Designing a nanobody against an electron transfer flavoprotein domain

The target is an electron transfer flavoprotein alpha/beta-subunit N-terminal domain-containing protein from Pseudomonadota, possibly just one domain of it: MKKQILVIAKCNKVEALRVGVGLTLLNDAVQIDVLGGIEDSPEIREQLEVVDFAEIPYALLDESASAYSRLAADVLRADVVYVI

The starting binder is a nanobody of 126 residues: QVQLVESGGGLVQAGGSLRLSCAASGRTSGILLMGWFRQAQGKEREFVATIKLNLDKTYYTNSVKGRFTISRDDATNTVYLQMNSLKPEDTAIYYCAAAEIVNLSAISRTSLYDYWGQGTQVTVSS

Predicted starting complex, target first:
């Protein structure tokens, strides 16, 4: 049975996106939640295109109550959580 | 907390065109997908098209490819569906939908979308 992996992108968002993609190579289901916004940079855009190609689900979560509720639900569904 | 309002529906002859609009208001900063579903009388709501707002990438159900175009206005949180070469089988209530998560394997599923409009009727006469 596949593990459900949540990658929380907090501090190093480029690396979090890379890790998320790499984790799918191990046949596990990955979701990425990006906290606190994301810079519109060529490097971030490139990584999001790789995430799209890999068909990894993701959300860009602001600091609202509803975004935190989504994060909490995602954590409860996950078998493994990485915070990067 | 997000409200979606559709407009632009109506009656049109086969072969004609309509443009639907969907304006999003409220707390929209987390919305990553906006798109359209439709529901014909007696049928389930089906995927039509969606646009991924962060990369401007578009996705269509096969029956509308080449005839319908989804687009957006960056300044106004408004998404459009240009419907050309309309056929009687396009008759349906068209619903705007929006999602806070991108999941491309589920892009055609109603369960992916968090917010829905009230619908606008499109009727194509022969």
């Amino acid at each position: 049975m596949k593990k459900q992996i949540l990658v929380i992108a907090k501090c190093n968002k480029v690396e979090a996106l890379r890790v998320g993609v790499g984790l799918t190579l191990l046949n596990d289901a990955v979701q990425i939640d990006v906290l606190g916004g994301i810079e519109d940079s060529p490097e971030i855009r490139e990584q999001l295109e790789v995430v799209d190609f890999a068909e990894i689900p993701y959300a860009l979560l602001d600091e609202s109550a509803s975004a935190y509720s989504r994060l909490a639900a995602d954590v409860l569904r996950a078998d493994v959580v990485y915070v990067i | 907390q997000v409200q979606l309002v559709e407009s632009g529906g109506g009656l049109v002859q086969a072969g004609g065109s309509l443009r639907l609009s969907c304006a999003a208001s409220g707390r929209t900063s987390g919305i990553l997908l906006m798109g359209w579903f439709r529901q014909a009388q007696g049928k389930e709501r089906e995927f039509v098209a969606t646009i991924k707002l962060n990369l401007d990438k578009t996705y269509y159900t096969n029956s509308v490819k080449g005839r319908f175009t989804i687009s957006r206005d960056d300044a106004t949180n408004t998404v459009y569906l240009q419907m050309n070469s309309l056929k009687p089988e396009d008759t349906a209530i068209y619903y705007c939908a929006a999602a806070e998560i991108v999941n491309l394997s589920a892009i055609s599923r109603t369960s992916l979308y968090d917010y829905w409009g009230q619908g606008t009727q499109v009727t194509v006469s022969s």

Residues are numbered sequentially along each chain, not by an antibody scheme. The site on the target takes in a helical stretch from R45 to A54, a loop from E55 to P57, a strand from Y58 to L60, and nearby Q31, D62, S64, S66 and R70. All three of the binder's recognition loops, the CDRs, reach it. CDR1 lies by the target's strand and D62, CDR2 meets its D52 and Y58, and CDR3 runs along the strand and pairs acidic side chains with its R70.

Every structure and change in binding here comes from computer prediction, not from the lab. Each round mutates the baseline, the best design so far.

1. What effect does S29T have on binding? Predicted binding is essentially unaltered, and the starting design remains the baseline. In CDR1, serine and threonine both hydrogen-bond to the target's D62, so the added methyl group seems to offer little. The binder's I101 loses touch with target Q31 at no evident cost.

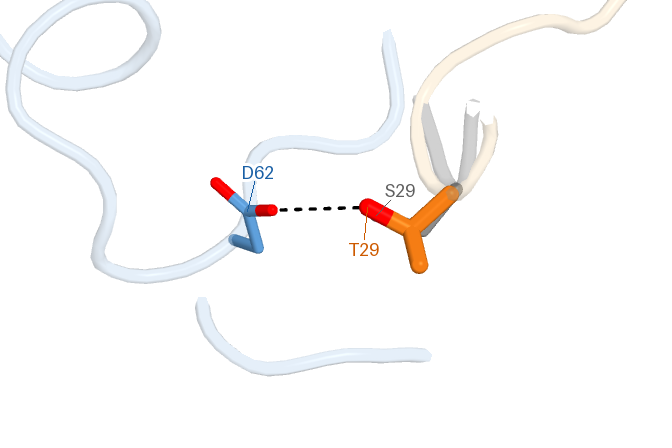
S29T beside the target's D62, with the old side chain gray, the new one orange and target residues blue. Throughout, dashed lines are the polar contacts of just the one model drawn; the description keeps to bonds found in a majority of the models.

2. Should we expect G30S to boost binding? No, the prediction shows little change, and the mutation is set aside. This CDR1 position only grazes the target's L60, as glycine or as serine, and the new hydroxyl finds no partner on the target. Again the binder's I101 slips from target Q31.

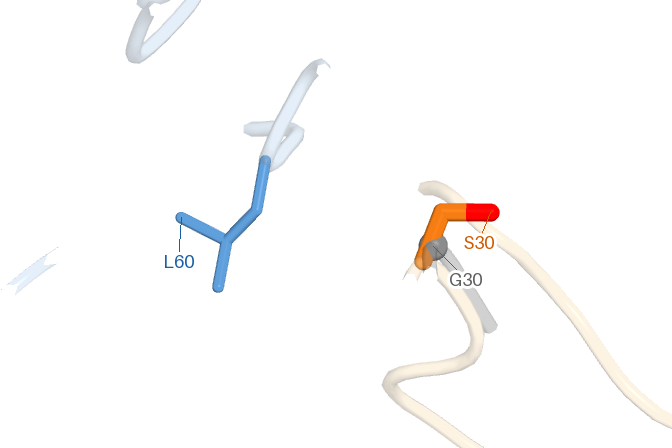
G30S near the target's L60.

3. Do I101L and S105R together make the association less stable? No, it is predicted to become far more stable, and both CDR3 mutations enter the baseline. Serine 105 hardly reaches the target's E55, whereas the long, positive arginine lies against it and forms a salt bridge. Leucine 101 keeps isoleucine's contacts with target P57 and Y58, though not Q31. The new charge pair is an appealing explanation, but this round cannot divide the credit.

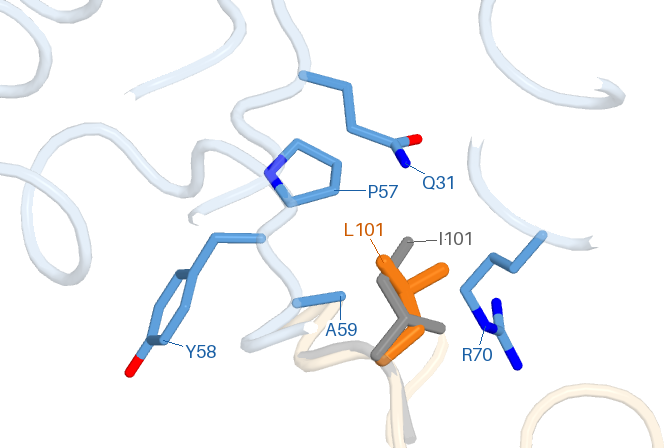
I101L with the target's Q31, P57, Y58, A59 and R70.

4. How does L104A affect binding? Predicted binding suffers, so leucine stays. In CDR3, L104 rests against the target's D52, while the shorter alanine touches target E55 instead. The binder's L55 moves against D52, but hydrogen bonds from binder R27 to target S64 and from binder N54 to target Y58 disappear. Leucine's bulk may help seat the loops as a group.

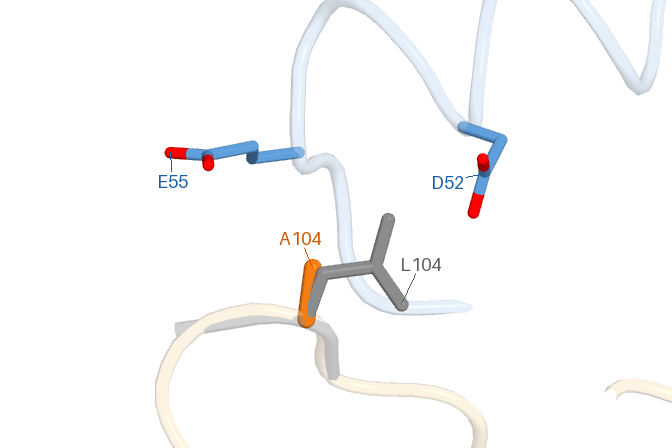
L104A with the target's D52 and E55.

5. Is K52A likely to boost binding? No, a decline is predicted, and the baseline stands. The CDR2 lysine forms a salt bridge with the target's D52, whereas alanine makes no lasting contact. The binder shifts, picking up contacts with target A59, L60 and R70, but its L32 and N54 let go of target Y58 and its R27 loses the bond to target S64. The charge pair probably helps fix the binder's orientation.

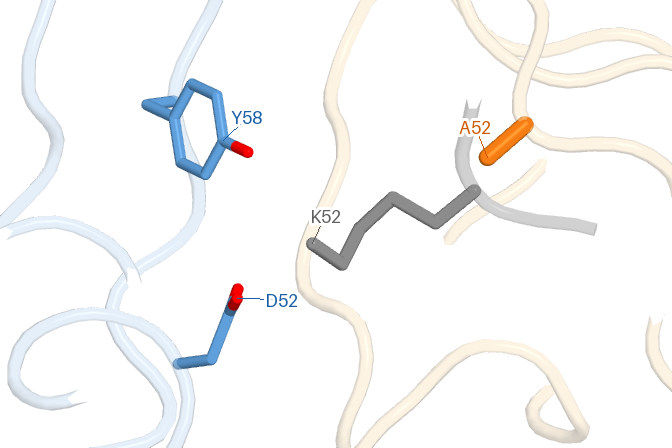
K52A with the target's D52 and Y58.

6. Does L104K destabilise the association? Yes, the modelled association is far less stable, and the mutation is dropped. Leucine's contact with the target's D52 gives way to a complex that cannot be placed with confidence. Lysine might look suited to an acidic neighbour, but this CDR3 position seems to need leucine's shape and nonpolar surface more than an opposite charge.

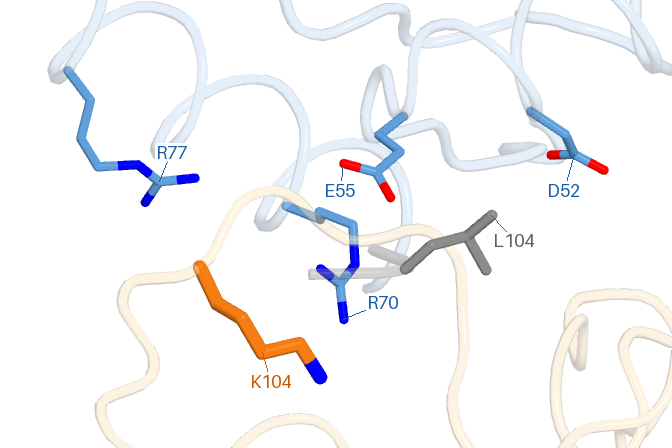
L104K laid onto the earlier design's pose, with the target's D52, E55, R70 and R77.

7. What does R105Y do to binding? Predicted binding suffers badly, so arginine is kept. Tyrosine still lies against the target's E55 and even hydrogen-bonds to it, but the salt bridge is gone. Since contact survives, the likely lesson is that this CDR3 position needs positive charge, for which a neutral hydrogen bond is a poor substitute.

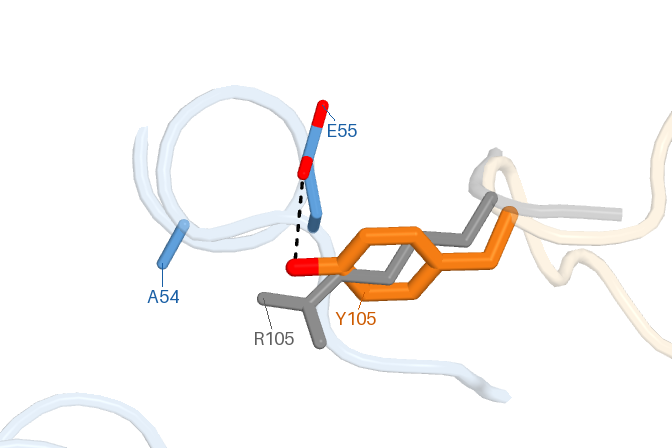
R105Y with the target's A54 and E55.

8. Should we expect a boost from L53F? No, predicted binding stays about the same, and so does the baseline. Neither side chain at this CDR2 position makes steady contact with the target. Around it, binder N54 meets target L48 and binder K57 forms a salt bridge with target E49, while binder R27 loses its hydrogen bond to target S64. These changes may roughly cancel.

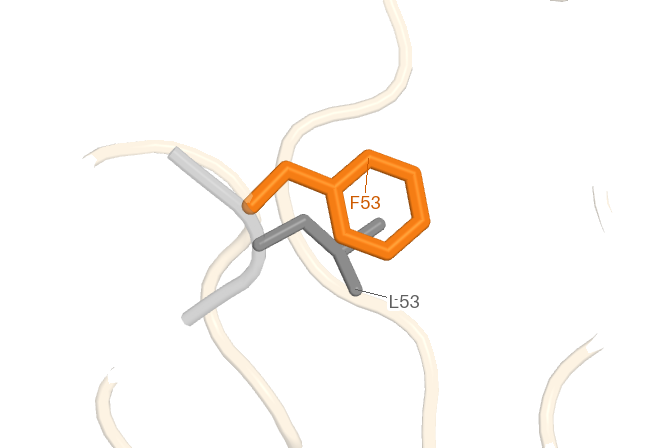
L53F, with no target residue close enough to be drawn.

9. Does L104Y make the association less stable? Yes, the predicted drop is large, and L104 remains. Tyrosine leaves leucine's place against the target's D52 and settles on target E55, where the binder's R105 loses its close fit. The ring may be crowding its neighbour. With smaller, charged and aromatic replacements all faring worse, a medium aliphatic side chain appears to suit this spot.

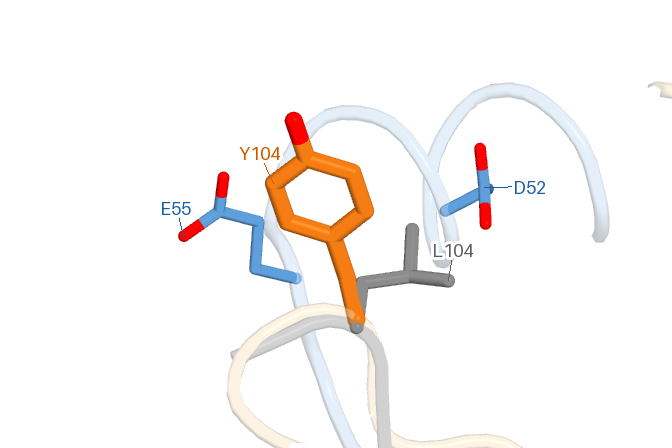
L104Y with the target's D52 and E55.

10. What effect does N54T have on binding? Predicted binding improves, and T54 joins the baseline. Threonine keeps the hydrogen bond that asparagine makes to the target's Y58, and the binder's K57 gains a salt bridge with target E49. The shorter, branched side chain may settle CDR2 more snugly against the helix. That bridge also appears in round 8 without a gain, so it may not be the whole explanation.

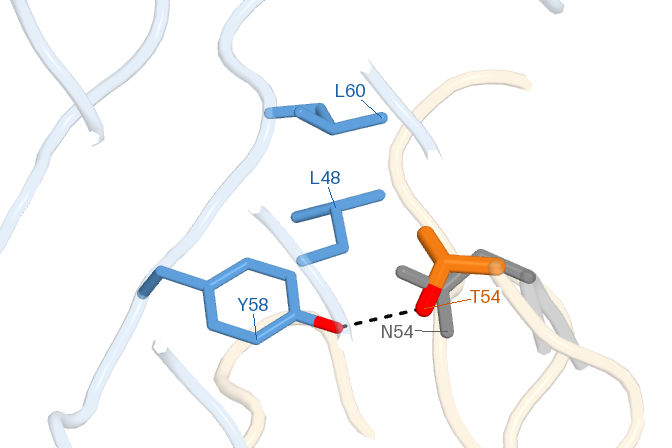
N54T with the target's L48, Y58 and L60.

11. Are K52N and R105T together likely to boost binding? No, the prediction is a decline, and neither is kept. The salt bridges these residues make to the target's D52 and E55 both vanish. Binder N52 takes over the hydrogen bond to target Y58 from binder T54, while T105 only brushes E55. CDR2 rearranges, with T54 forming a backbone hydrogen bond to target R45 and binder L55 and K57 leaning on D52. The lost charges probably matter, but their shares cannot be separated.

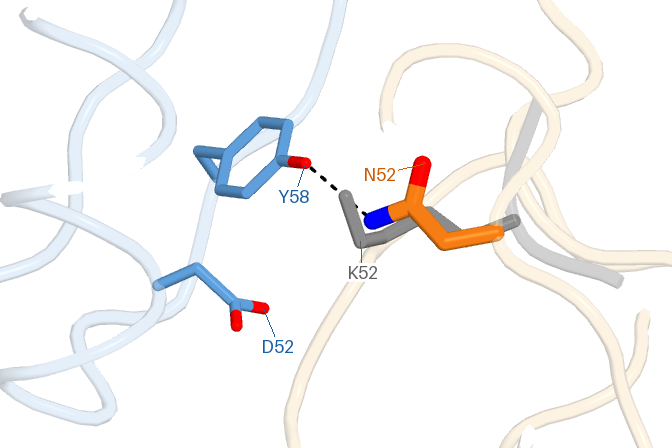
K52N with the target's D52 and Y58.

12. Does N103Y destabilise the association? Yes, the computed association is far less stable, and asparagine stays. Both residues rest against the target's P57, so the contacts do not explain the drop. An aromatic ring often pairs well with proline, but here its bulk may strain the shape of CDR3.

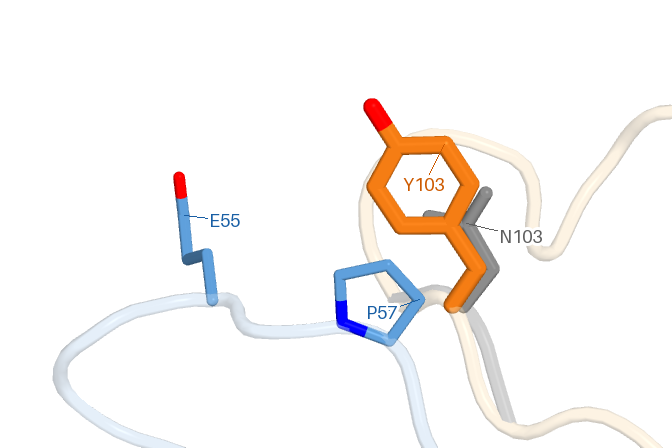
N103Y with the target's E55 and P57.

13. How does L101I affect binding? Predicted binding suffers, so L101 is retained. Leucine lies across the target's P57 and Y58, while the restored isoleucine touches target A59 instead. Isoleucine does reach P57 and Y58 in the starting design, so its branching near the backbone may fit less well in the altered loops. This isolates one mutation from round 3 and shows leucine contributing in the present baseline.

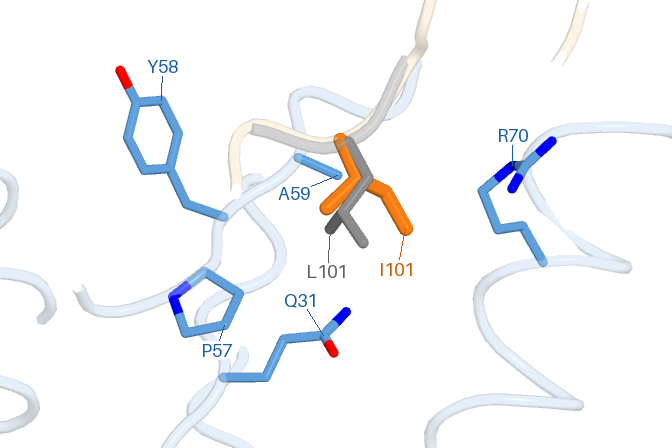
L101I with the target's Q31, P57, Y58, A59 and R70.

14. Should we expect L53F to boost binding now that T54 is present? Yes, a boost is predicted, and F53 enters the baseline. Like leucine, it has no steady contact with the target, but the neighbouring binder T54 now nestles against target L48. The ring may act indirectly by shaping CDR2. The same mutation is neutral beside N54 in round 8, so its value appears to depend on its neighbour.

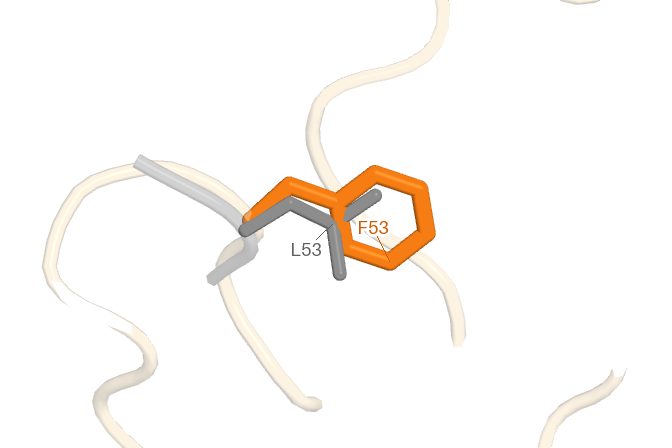
L53F, with no target residue near enough to appear.

15. Do T54N and R105S together make the association less stable? Yes, predicted stability falls, and the baseline holds. Both restore starting residues. Binder N54 still touches the target's L48 but lacks threonine's hydrogen bond to target Y58, which now bonds to binder K52. S105 scarcely reaches target E55 and cannot form a salt bridge. The result agrees with earlier rounds, though it cannot be pinned on either mutation.

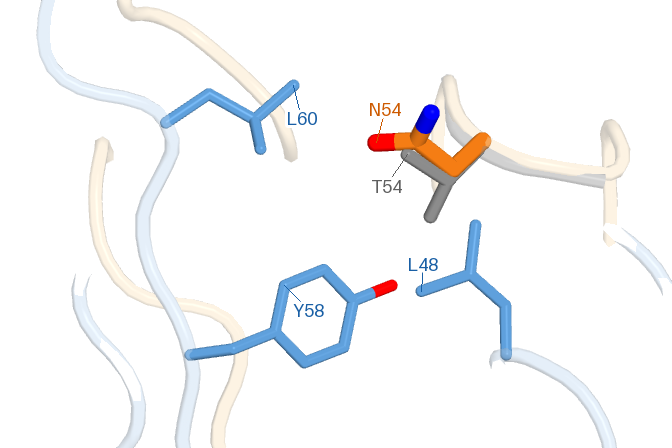
T54N with the target's L48, Y58 and L60.

16. What do T54I and E100D together do to binding? Predicted binding suffers severely, and both are discarded. No reliable arrangement of the complex emerges. Isoleucine lacks the hydroxyl with which T54 can hydrogen-bond to the target's Y58, and aspartate has less reach than E100, the CDR3 residue that forms a salt bridge with target R70. Either or both could be responsible.

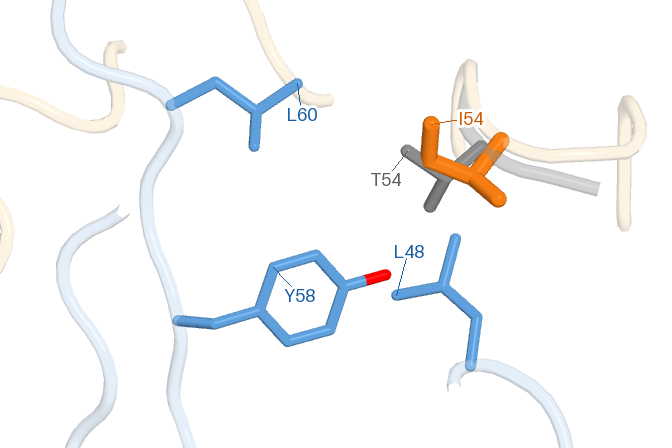
T54I laid onto the earlier design's pose, with the target's L48, Y58 and L60.

17. Is L55N likely to boost binding? No, a decline is predicted, so leucine stays. In CDR2 it covers the target's R45, L48 and E49, whereas asparagine hydrogen-bonds to target D52. Binder T54 slides from L48 toward target Y58, and binder K57 loses its salt bridges with E49 and D52. Even charged helix residues offer nonpolar stems, and leucine's fit against this surface probably holds its neighbours in place.

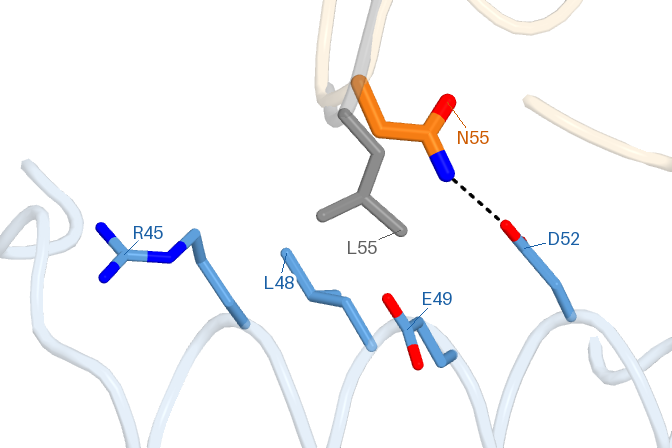
L55N with the target's R45, L48, E49 and D52.

18. Do S29D and N103K together destabilise the association? Yes, a large loss is predicted, and neither is adopted. Before the change, S29 hydrogen-bonds to the target's D62 and N103 rests on target P57; afterwards, the binder cannot be positioned with any certainty. Aspartate could repel D62, and lysine could sit poorly by P57, but neither is tested alone.

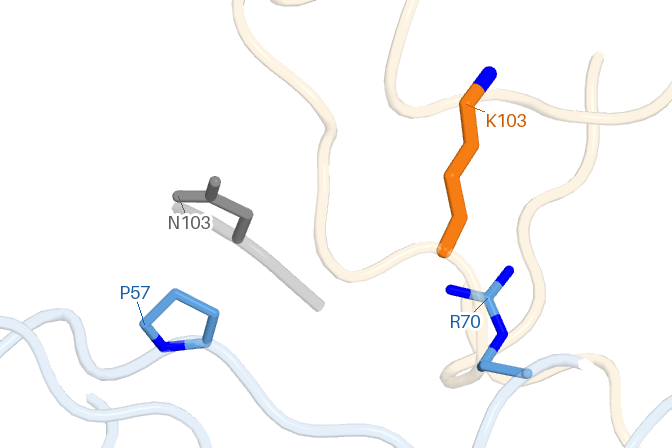
N103K laid onto the earlier design's pose, with the target's P57 and R70.

The best design is the baseline from round 14, carrying L53F, N54T, I101L and S105R. It is predicted to bind far better than the start, with a confidently modelled interface.

Its sequence is: QVQLVESGGGLVQAGGSLRLSCAASGRTSGILLMGWFRQAQGKEREFVATIKFTLDKTYYTNSVKGRFTISRDDATNTVYLQMNSLKPEDTAIYYCAAAELVNLRAISRTSLYDYWGQGTQVTVSS

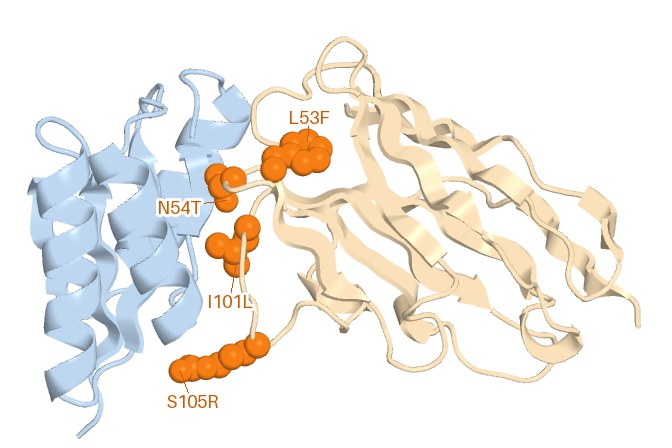
The whole final complex, with the target pale blue, the binder pale orange and side chains that differ from the start shown as orange spheres.

What does this target want from a binder? The predictions favor positive side chains facing its acidic helix and loop: binder K52 at target D52, binder R105 at target E55, and binder K57 at target E49 and D52. The binder's acidic E100 and D114 meet the target's R70. Single mutations support the roles of K52 and R105, while the other pairings rest mainly on the modelled contacts.

The predictions also favor leucine at binder positions 55, 101 and 104, fitted respectively against the target's helix, its P57 and Y58, and its D52. Along the target's strand, binder L32 supplies nonpolar contact and binder V102 pairs its backbone with Y58, though neither is varied here. Small polar residues suit the remaining contacts: threonine at binder position 54 for target L48 and Y58, serine or threonine at 29 for target D62, and asparagine at 103 beside target P57. Phenylalanine at binder position 53 appears to help indirectly when T54 is present.

The changes to avoid in the binder, by these predictions, are removing the charge at 52 or 105, putting tyrosine at 103, 104 or 105, shrinking or charging L104, and trading the nonpolar fit of L55 for a hydrogen bond.